Interviewer: What is the target?

Designer: A DUF1801 domain-containing protein from Rhodobacterales, or possibly one domain of it. Our partner for it is an 88-residue helical minibinder.

Interviewer: Here is the target sequence: MHEFPSQDVENAFMAFPDPVRSGLVTLRGVILDVAAGLPQVGQVEECLKGGRPTYQVPDNMAATMLQLGMVKPGQFALFGPSRVVSVFRTEHEDDFRFDGSQAIVFASENEIRPEALSGLIDHALTYHLRKLISCWR

And the starting binder: QSSEDRRMRRQIRILIRYARNLQRYFRRRGQGSLADQLDEDYFEYAENEVENNDAETQRQLSRLLRRAMRHFRRLLQRLMRQRSSSSQ

Predicted structure:
């Protein structure tokens, strides 16, 4: 169970129509569950940017930003950095639908595969930490 | 030369931030002795000297950074073992 950080974020989720809202709340849960297992990246911030729920590591690097939103009626998406989504697409192109370089798109909550998406979210949130470790051998 | 120095300064700042995340995590869990294995003297030196362009200072920062990274990796491994063996 993940409390909302502010009324503004809660209101943004409640404003989505069902069944899109249920799917976005489920994706929120996956993001926050992964974040809870990554104390090494710090406290992941949940806020609104451009009206979209946004998740970022507090390191001032936009490359770790994830977003949730509706893309059209009945469809919702998880947005991530293009370089992270492209790796995920290479590994999972038959299992998910993609829109452009940054979006993984869902028509229903049943299309959410938490185990695979947890890998994407981990990659996005640890992106700069992974680079730091690889540079220092 | 100048671009390599800027890259090293950025890496130092990033390492300090991640090291402090681990220290905070271990301290909150009552594991302050693990948190203290990250060299506090290095962090103070690095923060005070990161903008110093002196060549000897930069060499010393590089040596200390390599040492701090080894300790940081050991603590990351400890974190991963604790997460995999504990029930949430």
């Amino acid at each position: 169970m993940h409390e909302f950080p502010s009324q503004d974020v809660e209101n943004a989720f409640m404003a989505f129509p069902d069944p899109v809202r249920s799917g976005l709340v489920t994706l929120r849960g996956v993001i926050l569950d992964v974040a809870a297992g990554l104390p090494q990246v710090g406290q992941v911030e949940e806020c609104l940017k451009g009206g979209r729920p946004t998740y970022q590591v507090p390191d001032n690097m936009a490359a770790t930003m994830l977003q949730l939103g509706m893309v059209k009626p009945g469809q919702f998406a998880l947005f991530g950095p293009s370089r992270v989504v492209s790796v995920f697409r290479t590994e999972h192109e038959d299992d998910f639908r993609f829109d452009g370089s940054q979006a993984i798109v869902f028509a229903s909550e049943n299309e959410i595969r938490p185990e695979a998406l947890s890998g994407l979210i981990d990659h996005a949130l640890t992106y700069h930490l992974r680079k730091l470790i690889s540079c220092w051998r | 030369q100048s671009s390599e120095d800027r890259r090293m300064r950025r890496q130092i700042r990033i390492l300090i931030r991640y090291a402090r995340n681990l220290q905070r995590y271990f301290r909150r869990r009552g594991q302050g002795s693990l948190a203290d294995q990250l060299d506090e003297d290095y962090f103070e030196y690095a923060e005070n000297e990161v903008e110093n362009n002196d060549a000897e200072t930069q060499r010393q920062l590089s040596r200390l950074l390599r040492r701090a990274m080894r300790h940081f990796r050991r603590l990351l491994q400890r974190l991963m073992r604790q997460r995999s063996s504990s029930s949430q």

Where is the site?

Designer: It spans the target's A36 to G42, a loop carrying D59 and M61, and the stretch from D122 to R137. All structures and effects on binding here are computed, not measured. Each variant is compared with the reference, the best design so far.

Interviewer: What happens with binder edits N21S and Y25V in helix 1, plus M80Y in helix 3?

Designer: Predicted binding is reduced. Helix 1 gets smaller side chains and helix 3 gains an aromatic ring, but neither the start nor this variant is reliably placed on the target, so contacts cannot explain it.

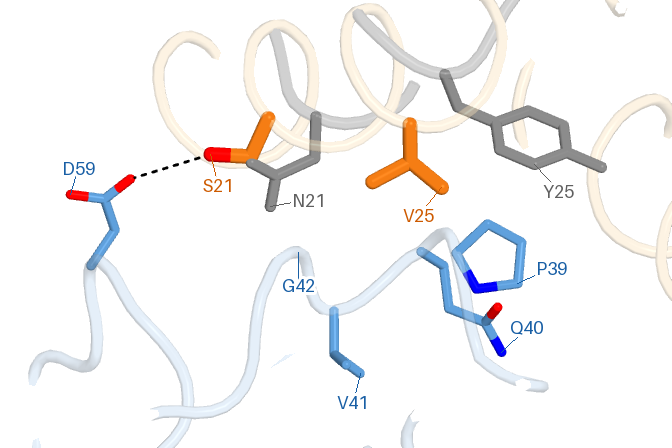
N21S and Y25V near target P39, Q40 and D59, with old side chains gray, new ones orange and target residues blue. Only one of the repeated predictions is pictured each time, with dashes for its possible hydrogen bonds; the description keeps to bonds found in a majority of the models.

Interviewer: And R7Y, Y18L and L22V, all in helix 1?

Designer: The modelled interface deteriorates. A positive charge goes and two side chains shrink, with the binder's position still uncertain.

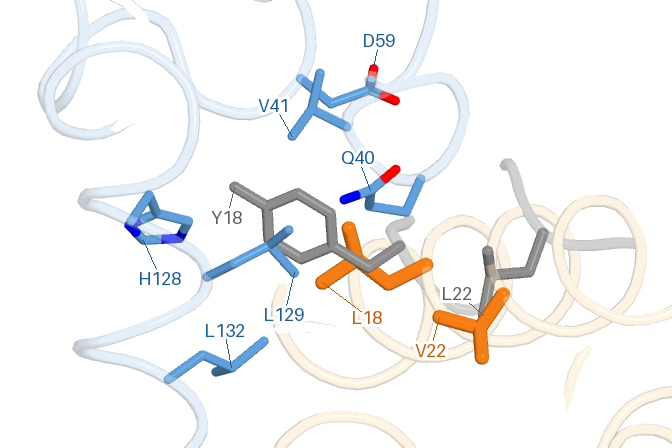
Y18L and L22V beside target Q40, D59 and L129.

Interviewer: Y18L with N21F, and R73Q in helix 3?

Designer: That is predicted to impair binding. Shifting the aromatic ring along helix 1 and neutralizing position 73 yields no dependable contacts.

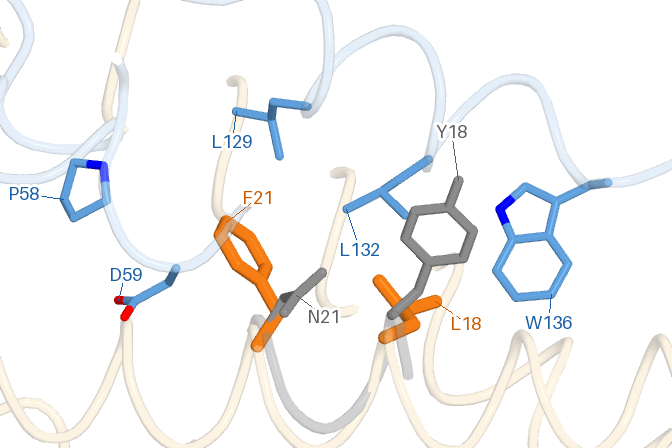
Y18L and N21F, superposed, with target D59, L129 and W136.

Interviewer: How about Y18G, R73E and the loop edit Q31L?

Designer: Predicted binding is reduced. Glycine can destabilize a helix, but with the docking unresolved, that is only a possible cause.

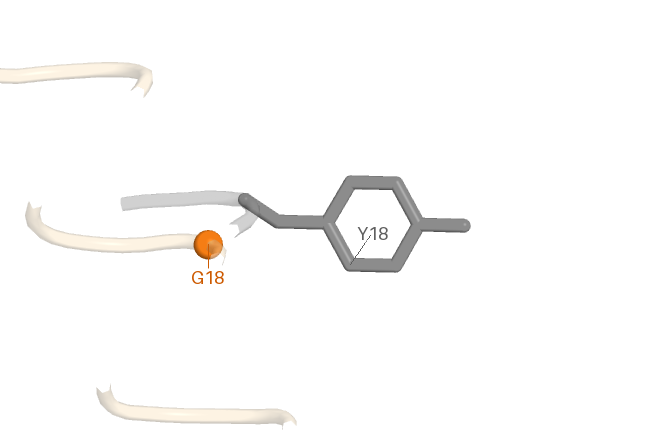
Y18G, superposed, with no target residue close enough to draw.

Interviewer: R7K and N21D in helix 1, with L76F in helix 3?

Designer: The modelled interface deteriorates. The variant adds an acid and a ring, and again finds no definite placement.

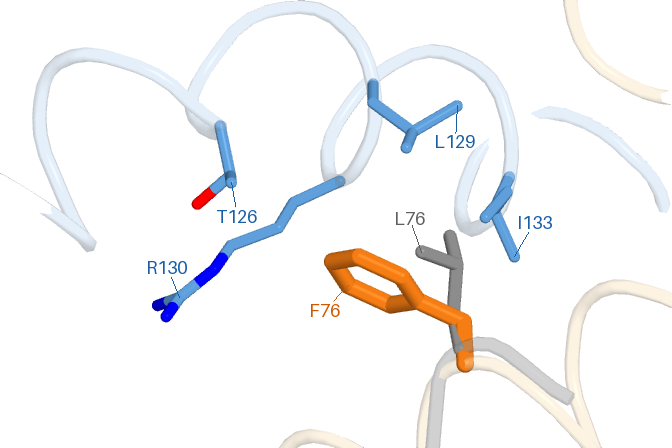
L76F, superposed, near target L129, R130 and I133.

Interviewer: What of I14V in helix 1, with L65E and R83M in helix 3?

Designer: These are predicted to impair binding. Positions 14 and 65 give up hydrophobic surface, though there are no trustworthy contacts to test that explanation.

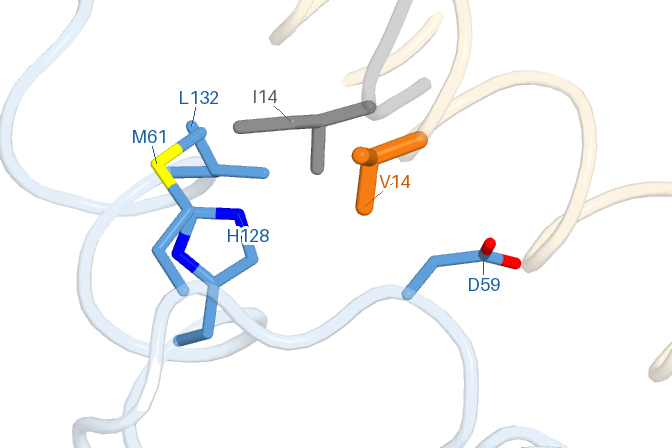
I14V near target D59, M61 and L132.

Interviewer: R7W, together with L76S and R83T?

Designer: Predicted binding is reduced, and the start remains the reference. Helix 3 receives small polar side chains, but the complex is too uncertain to say why it suffers.

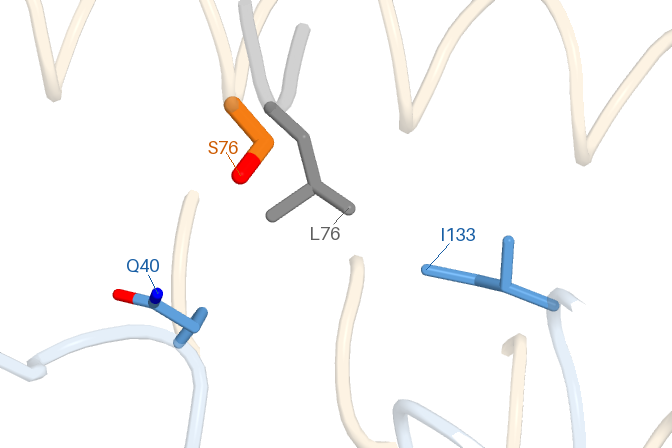
L76S beside target Q40 and I133.

Interviewer: Take M69A, F72L and L79F, all in helix 3.

Designer: The modelled interface improves, and this becomes the reference. The binder now has a well-defined position: its A69 lies against target W136, L72 against I133, and F79 against P39. Smaller side chains at 69 and 72 may let the helix approach those bulky target residues, while an aromatic ring suits proline's nonpolar face. No single edit can take the credit.

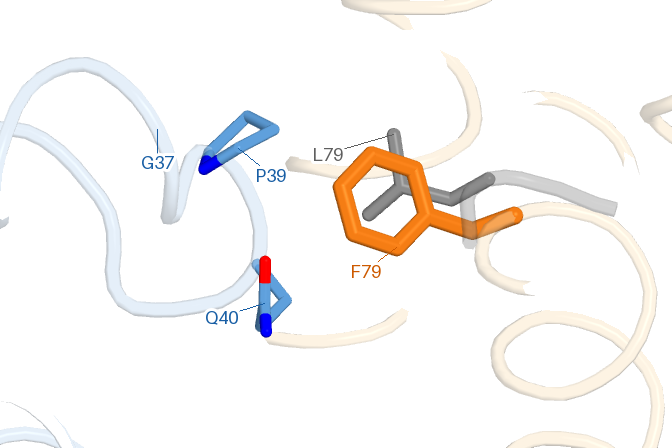
L79F with target G37, P39 and Q40.

Interviewer: From there, Y18E, R66K and R83A?

Designer: Predicted binding is sharply reduced, and the defined placement disappears. In the reference, binder Y18 touches target Q40, V41 and L129 and hydrogen-bonds to D59, an acid that glutamate might repel. Binder R66 rests against target R137, and binder R83 hydrogen-bonds to the target's G37 backbone, which an alanine side chain cannot do.

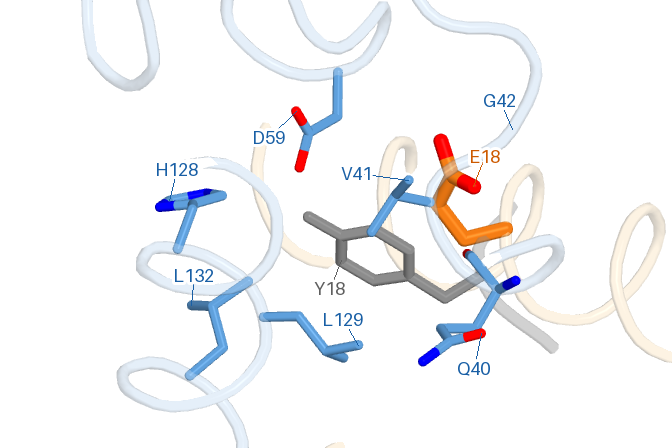
Y18E, superposed, among target Q40, V41, D59 and L129.

Interviewer: N21E, A69F and R83Y?

Designer: The modelled interface deteriorates greatly, leaving no reliable arrangement. Binder N21 loses its hydrogen bond to the target's Q40 backbone, and the arginine that reaches target G37 is gone. Phenylalanine may also be too large for the space alanine occupies beside target W136.

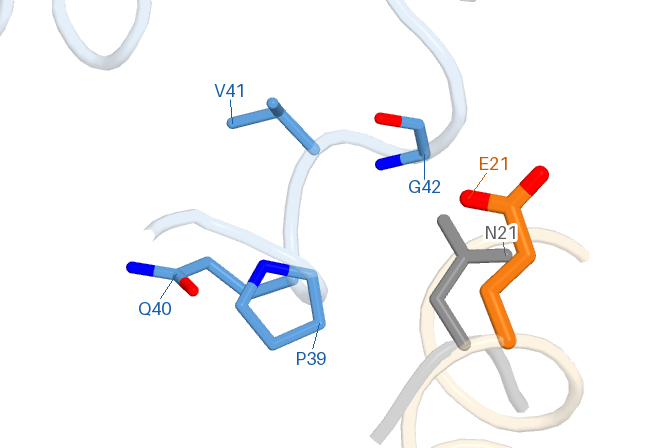
N21E, superposed, near target P39, Q40, V41 and G42.

Interviewer: What about L22K, A69Y and F79A?

Designer: They are predicted to impair binding severely, and the docking becomes uncertain. Position 69 again puts a ring by target W136, a charge replaces the leucine touching target Q40, and alanine removes the ring covering target P39. Crowding and lost packing could both contribute.

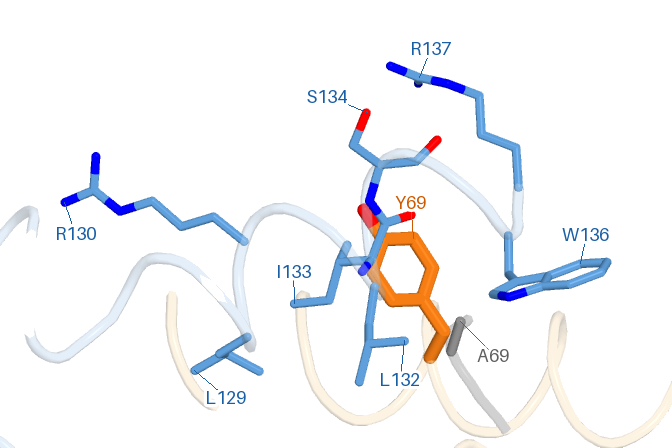
A69Y, superposed, near target I133, W136 and R137.

Interviewer: L22N, Y25I and L76H?

Designer: Predicted binding is greatly reduced, with no settled placement. In the reference, binder L22 meets target Q40, Y25 meets P39, and L76 nestles among Q40, L129 and I133. More polar histidine may suit that largely greasy patch poorly, though the other edits could matter as much.

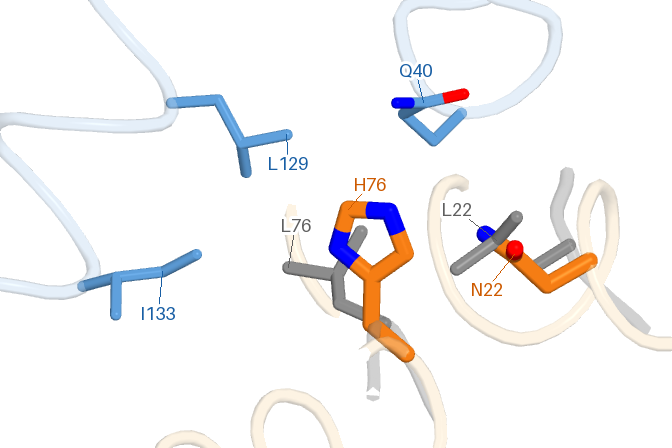
L76H and L22N with target Q40, L129 and I133.

Interviewer: And N21D, R66Y and A69F?

Designer: The modelled interface deteriorates markedly. The reference's contacts from these positions, to target Q40, R137 and W136 respectively, can no longer be assigned. Every variant with a ring at 69 fares poorly, which suggests limited room, although that change never comes alone.

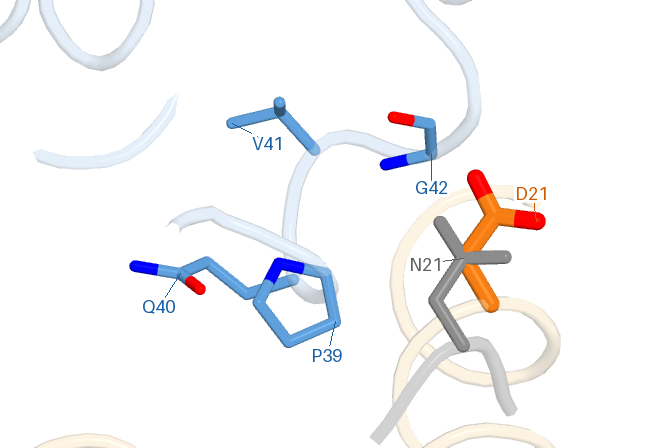
N21D, superposed, near target P39, Q40, V41 and G42.

Interviewer: L15T in helix 1, with R66Y and L72F?

Designer: This is predicted to impair binding, and the placement is again unclear. Threonine offers less nonpolar surface than binder L15 presents to target L132, and tyrosine replaces the arginine beside target R137. Restoring the original phenylalanine at 72 may crowd target I133.

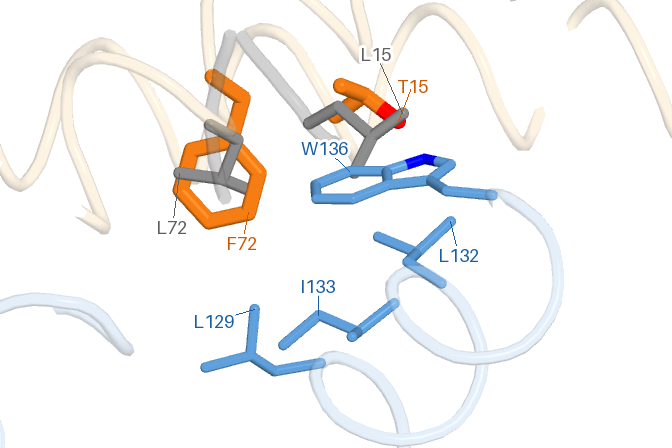
L72F and L15T with target L129, L132, I133 and W136.

Interviewer: Now Y18A, L22T and R73E?

Designer: Predicted binding is improved, so all three carry forward. Binder A18 keeps tyrosine's contact with target L129 but gives up Q40, V41 and D59, so that hydrogen bond is dispensable here. Position 22 shifts from target Q40 to P39, touching it and forming a backbone-to-backbone hydrogen bond. Binder E73 still touches target I133, without arginine's hydrogen bonds to the I133 and W136 backbone.

Elsewhere, binder N21 gains target V41 and G42, and L76 gains P39, while L72 loses I133. Smaller side chains may let helix 1 settle closer, and glutamate may suit the nearby target R137. R73E also appears in the earlier Y18G variant, so it is no guarantee by itself.

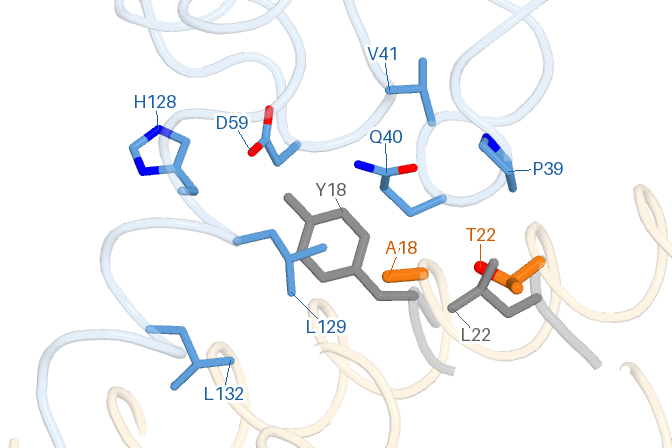
Y18A and L22T with target P39, Q40, D59 and L129.

Interviewer: What about L15I, L38E in helix 2, and S62K in helix 3?

Designer: The modelled interface improves greatly, making this the reference. Binder I15 touches target L132, as leucine does. Binder K62 reaches target W136, where serine has no lasting contact, plausibly by laying its long chain along the ring. Binder position 38 makes no persistent target contact before or after, so any effect is probably indirect.

Binder I14 also gains target D59, A18 gains Q40, and L72 regains I133, while N21 lets go of Q40 and V41. The individual contributions cannot be separated.

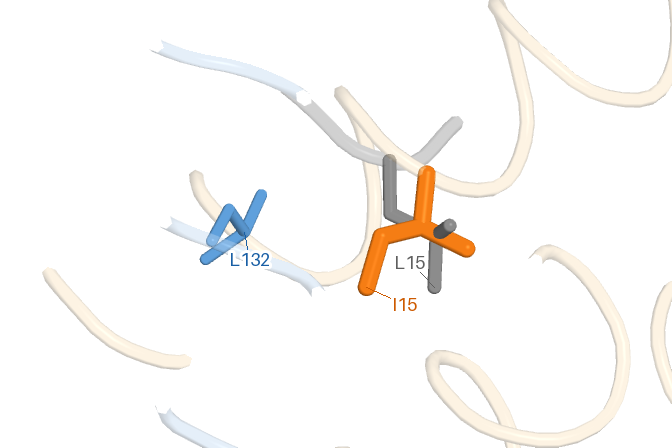
L15I beside target L132.

Interviewer: Which design is best overall?

Designer: That last one, with predicted binding far better than the start's and a confidently modelled interface. It carries L15I, Y18A, L22T, L38E, S62K, M69A, F72L, R73E and L79F.

Its sequence is: QSSEDRRMRRQIRIIIRAARNTQRYFRRRGQGSLADQEDEDYFEYAENEVENNDAETQRQLKRLLRRAARHLERLLQRFMRQRSSSSQ

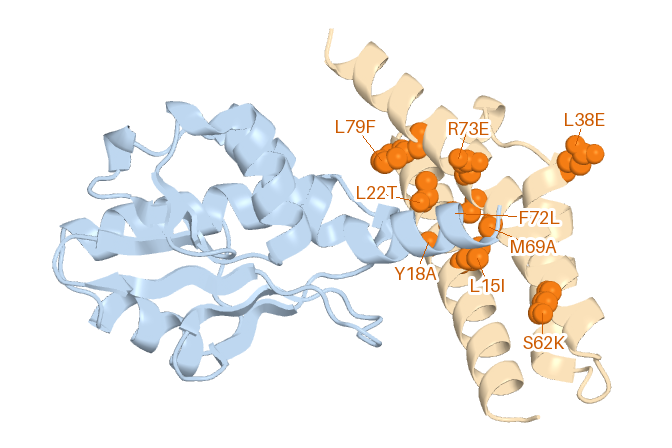
The final complex, with the target pale blue, the binder pale orange and side chains differing from the start as orange spheres.

Interviewer: So what does this target want from a binder?

Designer: The predictions favor binder helices 1 and 3 covering its hydrophobic side chains. Aliphatic I14, I15 and L72 meet target L129, L132 and I133. Binder M8, K62, L65, R66 and A69 surround target W136, and Q11 hydrogen-bonds to it. Aromatic Y25 and F79 cover target P39, while A18 and L76 meet Q40.

Polar partners complete the modelled interface: binder R17 forms a salt bridge with target D59, E73 forms one with R137, and R83 hydrogen-bonds to the G37 backbone.

The predictions favor alanine at binder positions 18 and 69, and lean against rings at 69 and 72, acids at 18 and 21, polar replacements at 15 and 76, and removing F79 or R83. Each of these is an inference from edits made in groups.